# Fitting a nanobody to a mixed aromatic and charged surface

How does a binder cover a surface where aromatic rings and aliphatic side chains lie among charges and exposed backbone? It has to shield the nonpolar parts from water while leaving the polar groups with partners. Here a nanobody meets that problem on a Phage-Barnase-EndoU-ColicinE5/D-RelE like nuclease 3 domain-containing protein from Candidatus Hadarchaeia.

Target: MILLGASKFPRYKEPPLKTWAGDLKSIKSVFGKDVVLDSSTVKQILRGHPEMAKLRDLKESISLAVACPDFVFRGRYGENIAARKIEAGAFEGRWMMVPYEEGGRVKTAFIVSSVENIKKVVLWKR

Starting nanobody: QLQLVETGGGLVKPGGSLRLSCVVSGFTDDDYWMAWVRQAPGKELEWVSSILSGLDSTYYEDSVKGRFTISTDNAKNTLYLQMSSLKPEDTAVYYCARKDITSAEYDYWGQGTQVTVSS

Co-folded model of the target and the binder:
Amino acid sequence: MILLGASKFPRYKEPPLKTWAGDLKSIKSVFGKDVVLDSSTVKQILRGHPEMAKLRDLKESISLAVACPDFVFRGRYGENIAARKIEAGAFEGRWMMVPYEEGGRVKTAFIVSSVENIKKVVLWKR
Amino acid sequence: QLQLVETGGGLVKPGGSLRLSCVVSGFTDDDYWMAWVRQAPGKELEWVSSILSGLDSTYYEDSVKGRFTISTDNAKNTLYLQMSSLKPEDTAVYYCARKDITSAEYDYWGQGTQVTVSS
Repeated sequence: MILLGASKFPRYKEPPLKTWAGDLKSIKSVFGKDVVLDSSTVKQILRGHPEMAKLRDLKESISLAVACPDFVFRGRYGENIAARKIEAGAFEGRWMMVPYEEGGRVKTAFIVSSVENIKKVVLWKR
Repeated sequence: QLQLVETGGGLVKPGGSLRLSCVVSGFTDDDYWMAWVRQAPGKELEWVSSILSGLDSTYYEDSVKGRFTISTDNAKNTLYLQMSSLKPEDTAVYYCARKDITSAEYDYWGQGTQVTVSS
């Protein structure tokens, strides 16, 4: 019996990422502080959520959710979770979710079908 | 701490069906993603499907979409993969994996169950 290590997970072929200058992007949150998205985090997100390869521009989609959410929820560990409805493309009608630390870093991102039944505290609403 | 155990694999003819199960034991206090991942002989691991704990947020690799259905039964702490219209290229060891919703990577893996699709 062979145990697989926690670090192995298959990936879709990554889409061409639109480039930014350098390895970092700073995004102003709705609370007014800068939030950092780095390229290693984007690669980790795509590894953990390979379906997101169907997004035209993952970095831009994450950035837009942080900067222009429809809701921000409070996460279990005190983080913010930006939620923005996807208006077009392969995930139209679903929601981009982006946990981040206010004044810190984007932690991850994923897409959910609905936010209607989320029982988290709403910190901000458009 | 968490253990994942896959069952339900076996030998099946092309066009057949199987249901894989992944029983999760141990404690968890956060929402989580579960995934099915497979490895065909001589090939790298390939993601198959993912689901967010108990929600309708499901995703499938294109080659299995419409043939496979991922689901959970929270009362039984069990993840399922219902496979239909099986093809020889679906032959692989199938693993279940889990990550907490805010984790960067899948940290918990089962030991796999063999699916063989052959005449």

All structures and binding effects described here come from computational prediction, with none measured in a laboratory. Numbering runs sequentially along each chain. Every swap is in the binder, and each candidate is compared with the baseline, the best design so far.

## D56G, S57R, K99S and I101V

What happens when D56G and S57R in CDR2 join K99S and I101V in CDR3?

Result: The set is predicted to be strongly deleterious. In the baseline, binder D56 and S57 hydrogen-bond to target S113, K99 bonds to target H49, and I101 rests against target F110. The candidate cannot be placed reliably, so which of these matters most is unknown.

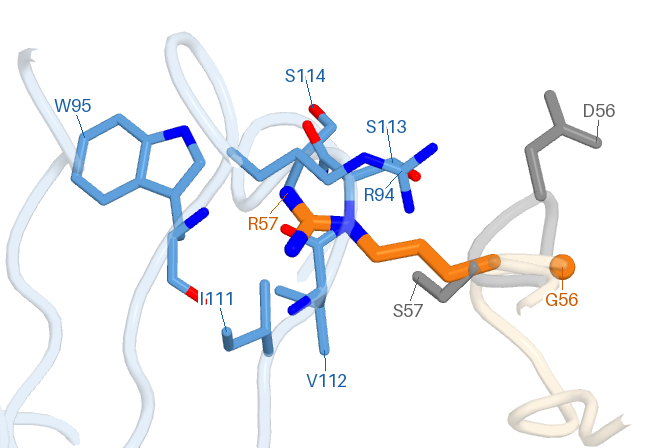
S57R and D56G overlaid on the earlier pose near target V112 and S113, with old side chains gray, new ones orange and target residues blue. Here and below, any dashes link polar atoms that lie close in one sampled model; only those that persist from model to model count as bonds in the text.

## W33Y and A104S

How does the binder respond to W33Y in CDR1 with A104S in CDR3?

Result: A strongly deleterious effect is predicted. Binder W33 lies against target H49 and F110, whereas tyrosine hydrogen-bonds to target H49 and E51 and loses F110. Position 104 leaves target Q44 for E79 and P99. The pose is different, and its new hydrogen bonds apparently do not make up for the old packing.

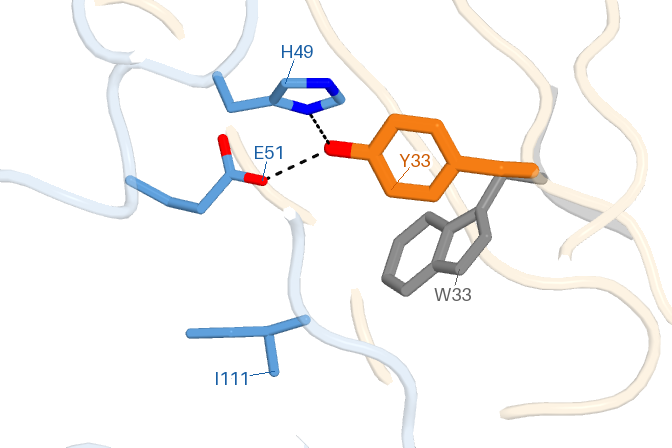
W33Y near target H49, E51 and I111, with the old binder overlaid on the new pose.

## D30L and W33M

What do D30L and W33M, both in CDR1, do?

Result: They are predicted to be highly deleterious. Binder D30 originally meets target R76, and W33 spans target H49 and F110. No dependable pose emerges. Flexible methionine may be a poor substitute for a flat ring, though removing an acid beside arginine could also contribute.

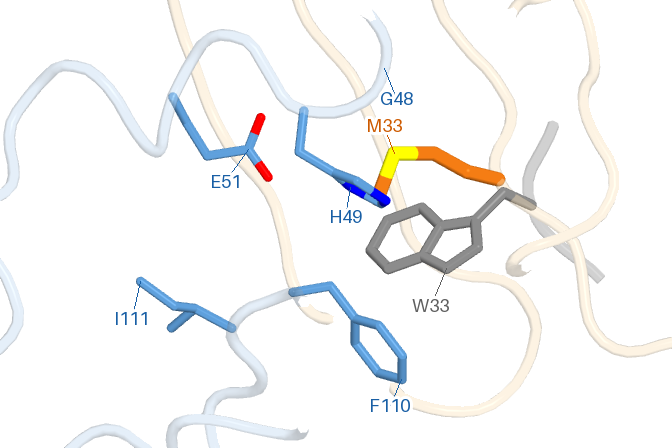
W33M beside target H49 and F110.

## D31G, S57T, K99R and I101L

What if all three loops change, with D31G in CDR1, S57T in CDR2, and K99R and I101L in CDR3?

Result: The prediction is strongly deleterious. Binder D31 only grazes target K120, while S57, K99 and I101 engage target S113, H49 and F110 respectively. Those three swaps preserve chemical class, hinting that shape matters, but the new contacts are too uncertain to read.

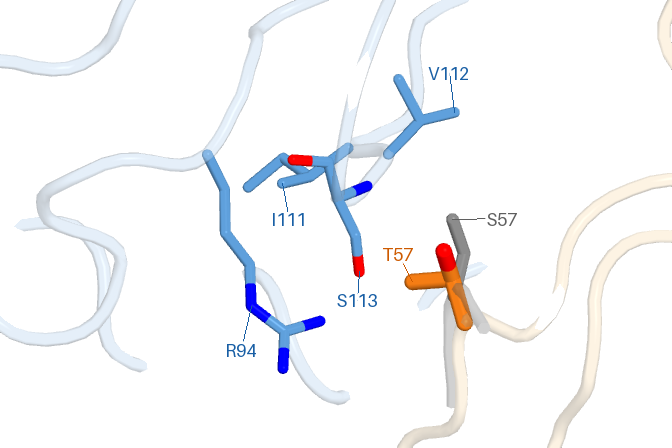
S57T overlaid on the earlier pose near target V112 and S113.

## I101L and Y106I

How does CDR3 fare with I101L and Y106I?

Result: This pair is expected to be severely deleterious. Baseline I101 contacts target F110, and binder Y106 lies against target F9 and G48. Losing the tyrosine ring may remove useful packing, although the candidate has no trustworthy placement to show it.

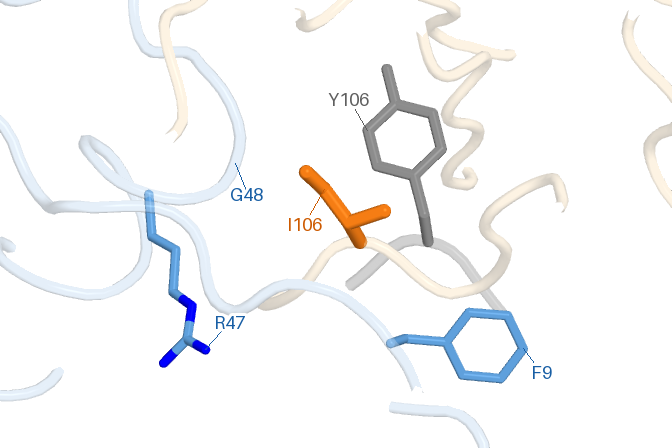
Y106I near target F9, R47 and G48.

## T58I, D100A, S103K and D107E

What follows from T58I in CDR2 with D100A, S103K and D107E in CDR3?

Result: The combination is predicted to be beneficial, and all four swaps enter the baseline. Before and after, positions 58 and 103 only brush target R94 and T108 respectively, and position 100 has no steady partner. The longer E107 just reaches target S7. The pose shifts, costing binder V37 its contacts with target F9 and P10, and binder W47 its contact with F9. These contacts do not explain the gain.

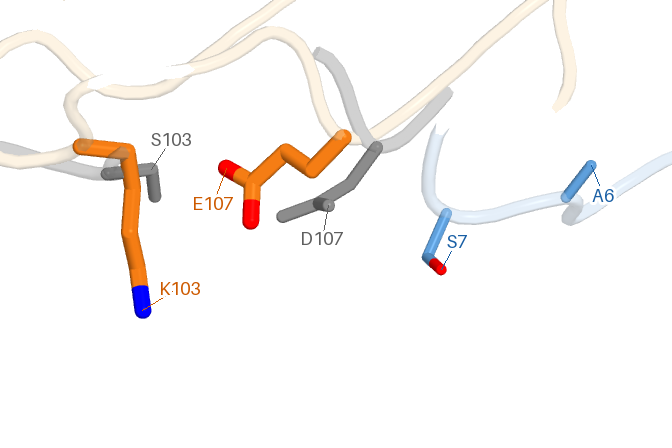
D107E and S103K, with target A6 and S7.

## E105Y and Y106L

What about the neighboring CDR3 swaps E105Y and Y106L?

Result: They are predicted to be deleterious. Binder E105 touches target Q44 and forms a salt bridge with target R47, while uncharged tyrosine finds no steady partner. Position 106 moves from target G48 to Y12 as the pose shifts. The lost charge pair is a plausible cost.

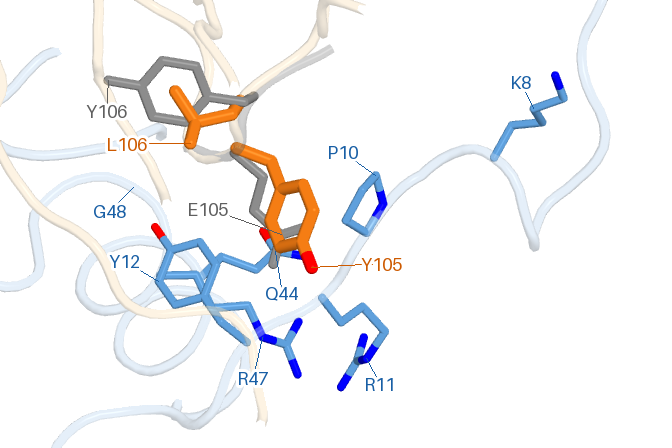
E105Y and Y106L, with target Y12, Q44, R47 and G48.

## D56N and S57I

How does CDR2 take D56N and S57I?

Result: The computed effect is strongly deleterious. Binder D56 now only skims target S113, but S57 hydrogen-bonds to that residue's backbone. Isoleucine adds bulk and lacks a hydroxyl, which may spoil this close approach, though the new pose is unresolved.

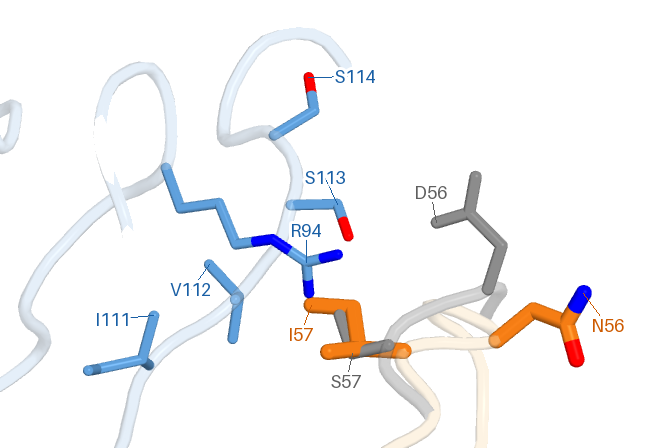
S57I and D56N overlaid on the earlier pose near target V112, S113 and S114.

## S57G, I58D, A104N and E105W

Where do S57G and I58D in CDR2, plus A104N and E105W in CDR3, lead?

Result: Together they are predicted to be strongly deleterious. Binder N104 gains hydrogen bonds to target K107 and T108, and position 58 stays marginal. However, G57 loses the bond to target S113, W105 loses the salt bridge to target R47, and binder D30 loses its bridge to target R76. The losses seem to outweigh the additions.

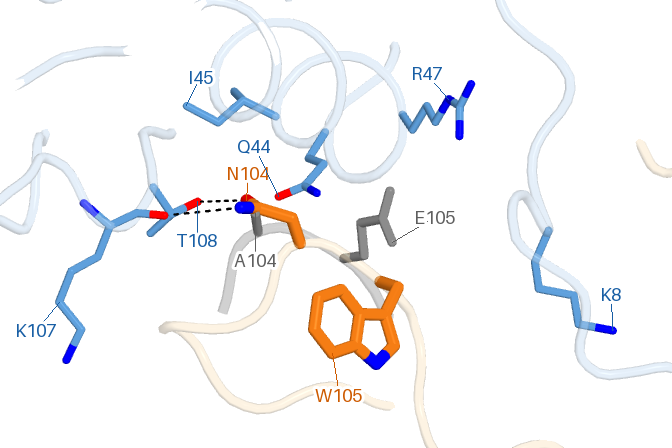
A104N and E105W near target Q44, R47, K107 and T108.

## W33F and K103R

What comes of W33F in CDR1 and K103R in CDR3?

Result: The pair is modelled as highly deleterious. Like tryptophan, phenylalanine contacts target H49 and F110, and position 103 goes from grazing target T108 to a backbone hydrogen bond with it. The contacts leave the drop unexplained, though the larger indole may fill the site better.

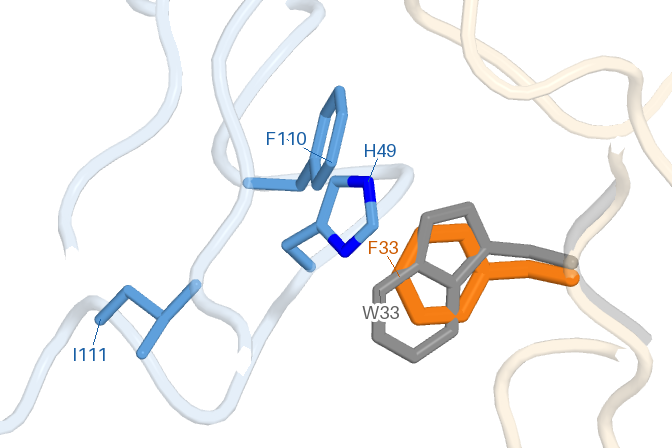
W33F beside target H49, F110 and I111.

## W33R, Y59H, K103H and E105L

How do W33R in CDR1, Y59H in CDR2, and K103H and E105L in CDR3 combine?

Result: Their predicted effect is severely deleterious. The swaps replace the indole against target H49 and F110, the acid paired with target R47, and a tyrosine nestled among target E51, F91, R94 and I111. With no credible pose, the cost cannot be apportioned.

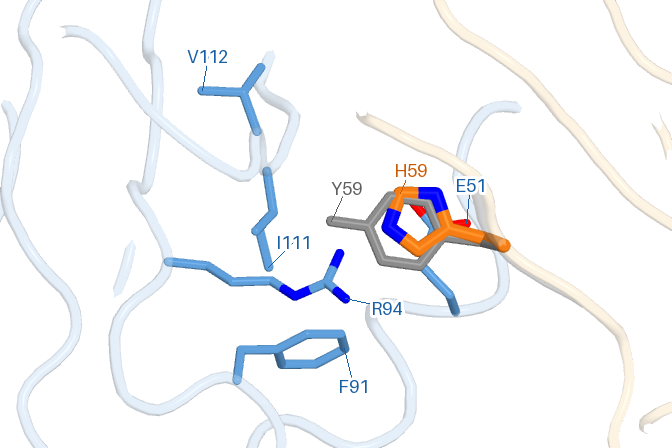
Y59H overlaid on the earlier pose among target E51, F91, R94 and I111.

## Y59L and K103E

What does Y59L in CDR2 do alongside K103E in CDR3?

Result: This candidate is predicted to be strongly deleterious. Binder Y59 hydrogen-bonds to target R94 and the backbone of I111. Leucine can make neither bond and retains only the contact with target E51. Position 103 remains peripheral, so the tyrosine is the likelier cause, although the charge reversal is not tested separately.

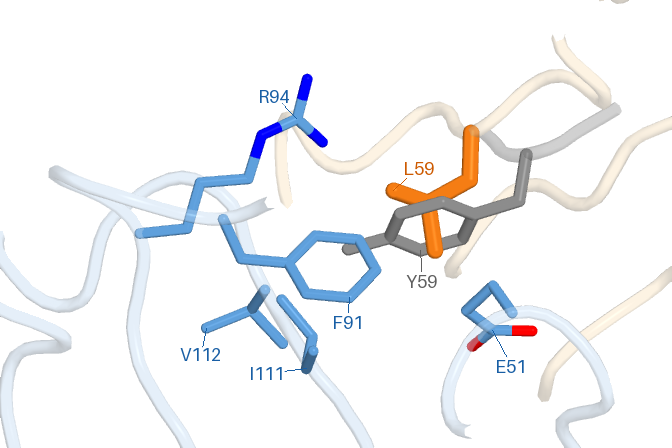
Y59L among target E51, F91, R94 and I111.

## Y59L and A104E

And if Y59L is paired with A104E in CDR3?

Result: Again the prediction is strongly deleterious, this time without a reliable placement. The tyrosine's ring and hydroxyl are gone, and glutamate may crowd the spot where binder A104 meets target Q44.

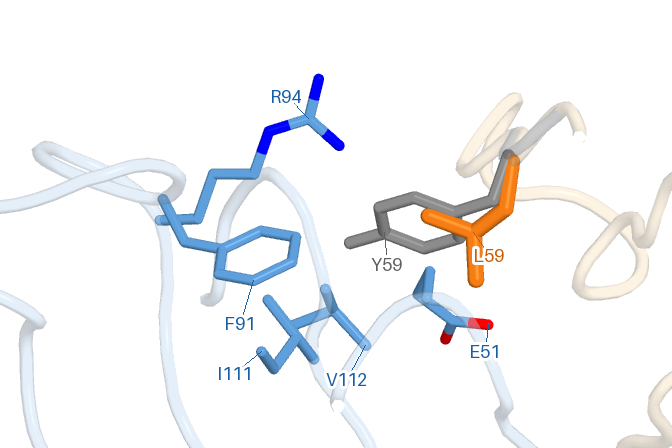
Y59L overlaid on the earlier pose near target F91, R94 and I111.

## S57R, Y59G, Y106K and E107D

What is the effect of S57R and Y59G in CDR2 with Y106K and E107D in CDR3?

Result: It is expected to be highly deleterious. Baseline S57 and Y59 bond to the target backbone at S113 and I111, binder Y106 covers target G48, and E107 brushes target S7. The new arrangement is uncertain, but removing both CDR2 hydroxyls plausibly loosens that loop.

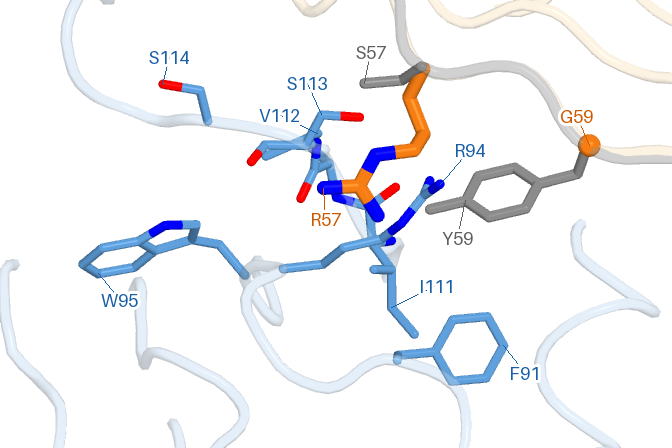
Y59G and S57R overlaid on the earlier pose near target R94, I111 and S113.

## S53P and I58T

How does CDR2 respond to S53P and the reversion I58T?

Result: The pair is predicted to be beneficial and joins the baseline. Position 53 has no steady target contact as either residue, and position 58 still grazes target R94. Elsewhere, binder S57 gains packing against target V112, and T102 against target E79. Proline may favor a useful loop shape, but its effect is not isolated.

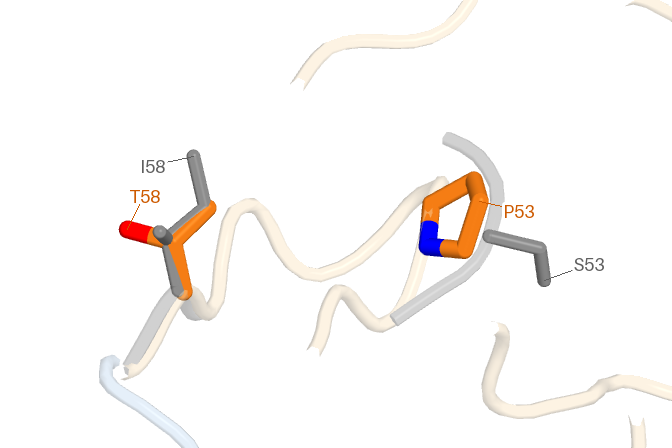
I58T and S53P, with no target residue close enough to draw.

## I101V and T102P

What do I101V and T102P do in CDR3?

Result: A strongly deleterious change is predicted. The smaller valine still reaches target F110, while position 102 leaves target E79 and P99 for Y77. Binder D30 also loses its packing against target R76. Proline may distort the loop, or valine may fill its space less well.

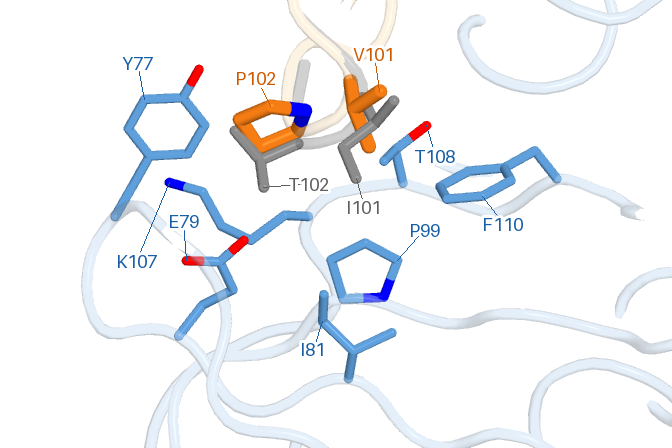
T102P and I101V near target Y77, E79, P99 and F110.

## L52F and K103V

What happens with L52F in CDR2 and K103V in CDR3?

Result: These swaps are predicted to be beneficial, and both are kept. Position 52 moves from target F110 to V112, a nonpolar partner suited to a phenyl ring, while position 103 still skims target T108. Binder W47 gains contact with target E51, A104 gains target I45, and D30 replaces D29 in bonding to target Y77. The gain may reflect better packing overall, with neither swap isolated.

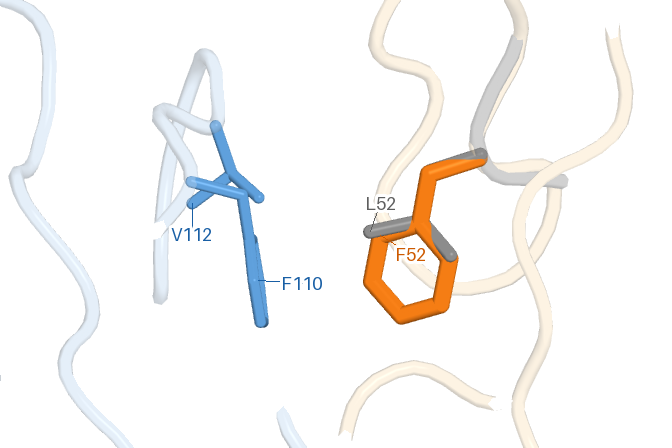
L52F beside target F110 and V112.

## What this target asks of a binder

That last candidate is the best overall. It carries L52F, S53P, D100A, S103V and D107E, together predicted to be strongly beneficial relative to the start, and its interface is modelled with confidence.

Final nanobody: QLQLVETGGGLVKPGGSLRLSCVVSGFTDDDYWMAWVRQAPGKELEWVSSIFPGLDSTYYEDSVKGRFTISTDNAKNTLYLQMSSLKPEDTAVYYCARKAITVAEYEYWGQGTQVTVSS

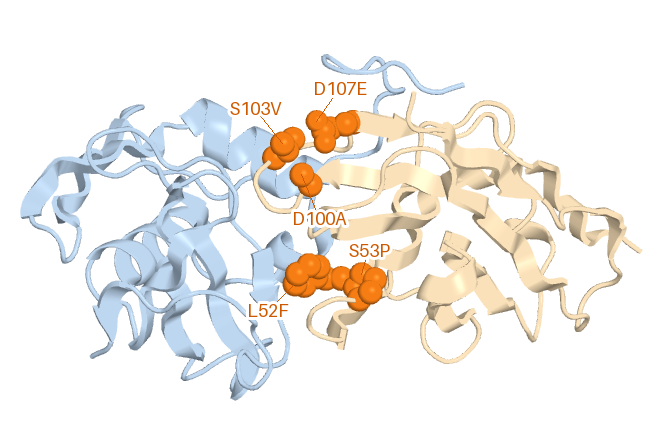
The final complex, with the target pale blue, the binder pale orange and side chains that differ from the start as orange spheres.

The predictions favor keeping a broad tryptophan ring at binder position 33 against target H49 and F110, supported by binder K99 and I101. In CDR2, they favor a small serine at 57 and a tyrosine at 59, both bonding to target backbone. In CDR3, they favor a compact A104 and an aromatic Y106. Binder acids D29, D30, D31 and E105 complement target R76, K120 and R47, while framework L45, W47 and W109 cover the target loop from F9 to Y12.

Candidates that replace W33, S57, Y59, I101 or E105 all fare worse in the predictions, even with similar side chains or new hydrogen bonds, so those swaps are the ones to avoid. The favored changes are phenylalanine at 52 and swaps at positions with little direct contact, including proline at 53. Because every candidate combines swaps, each single-position preference remains an inference.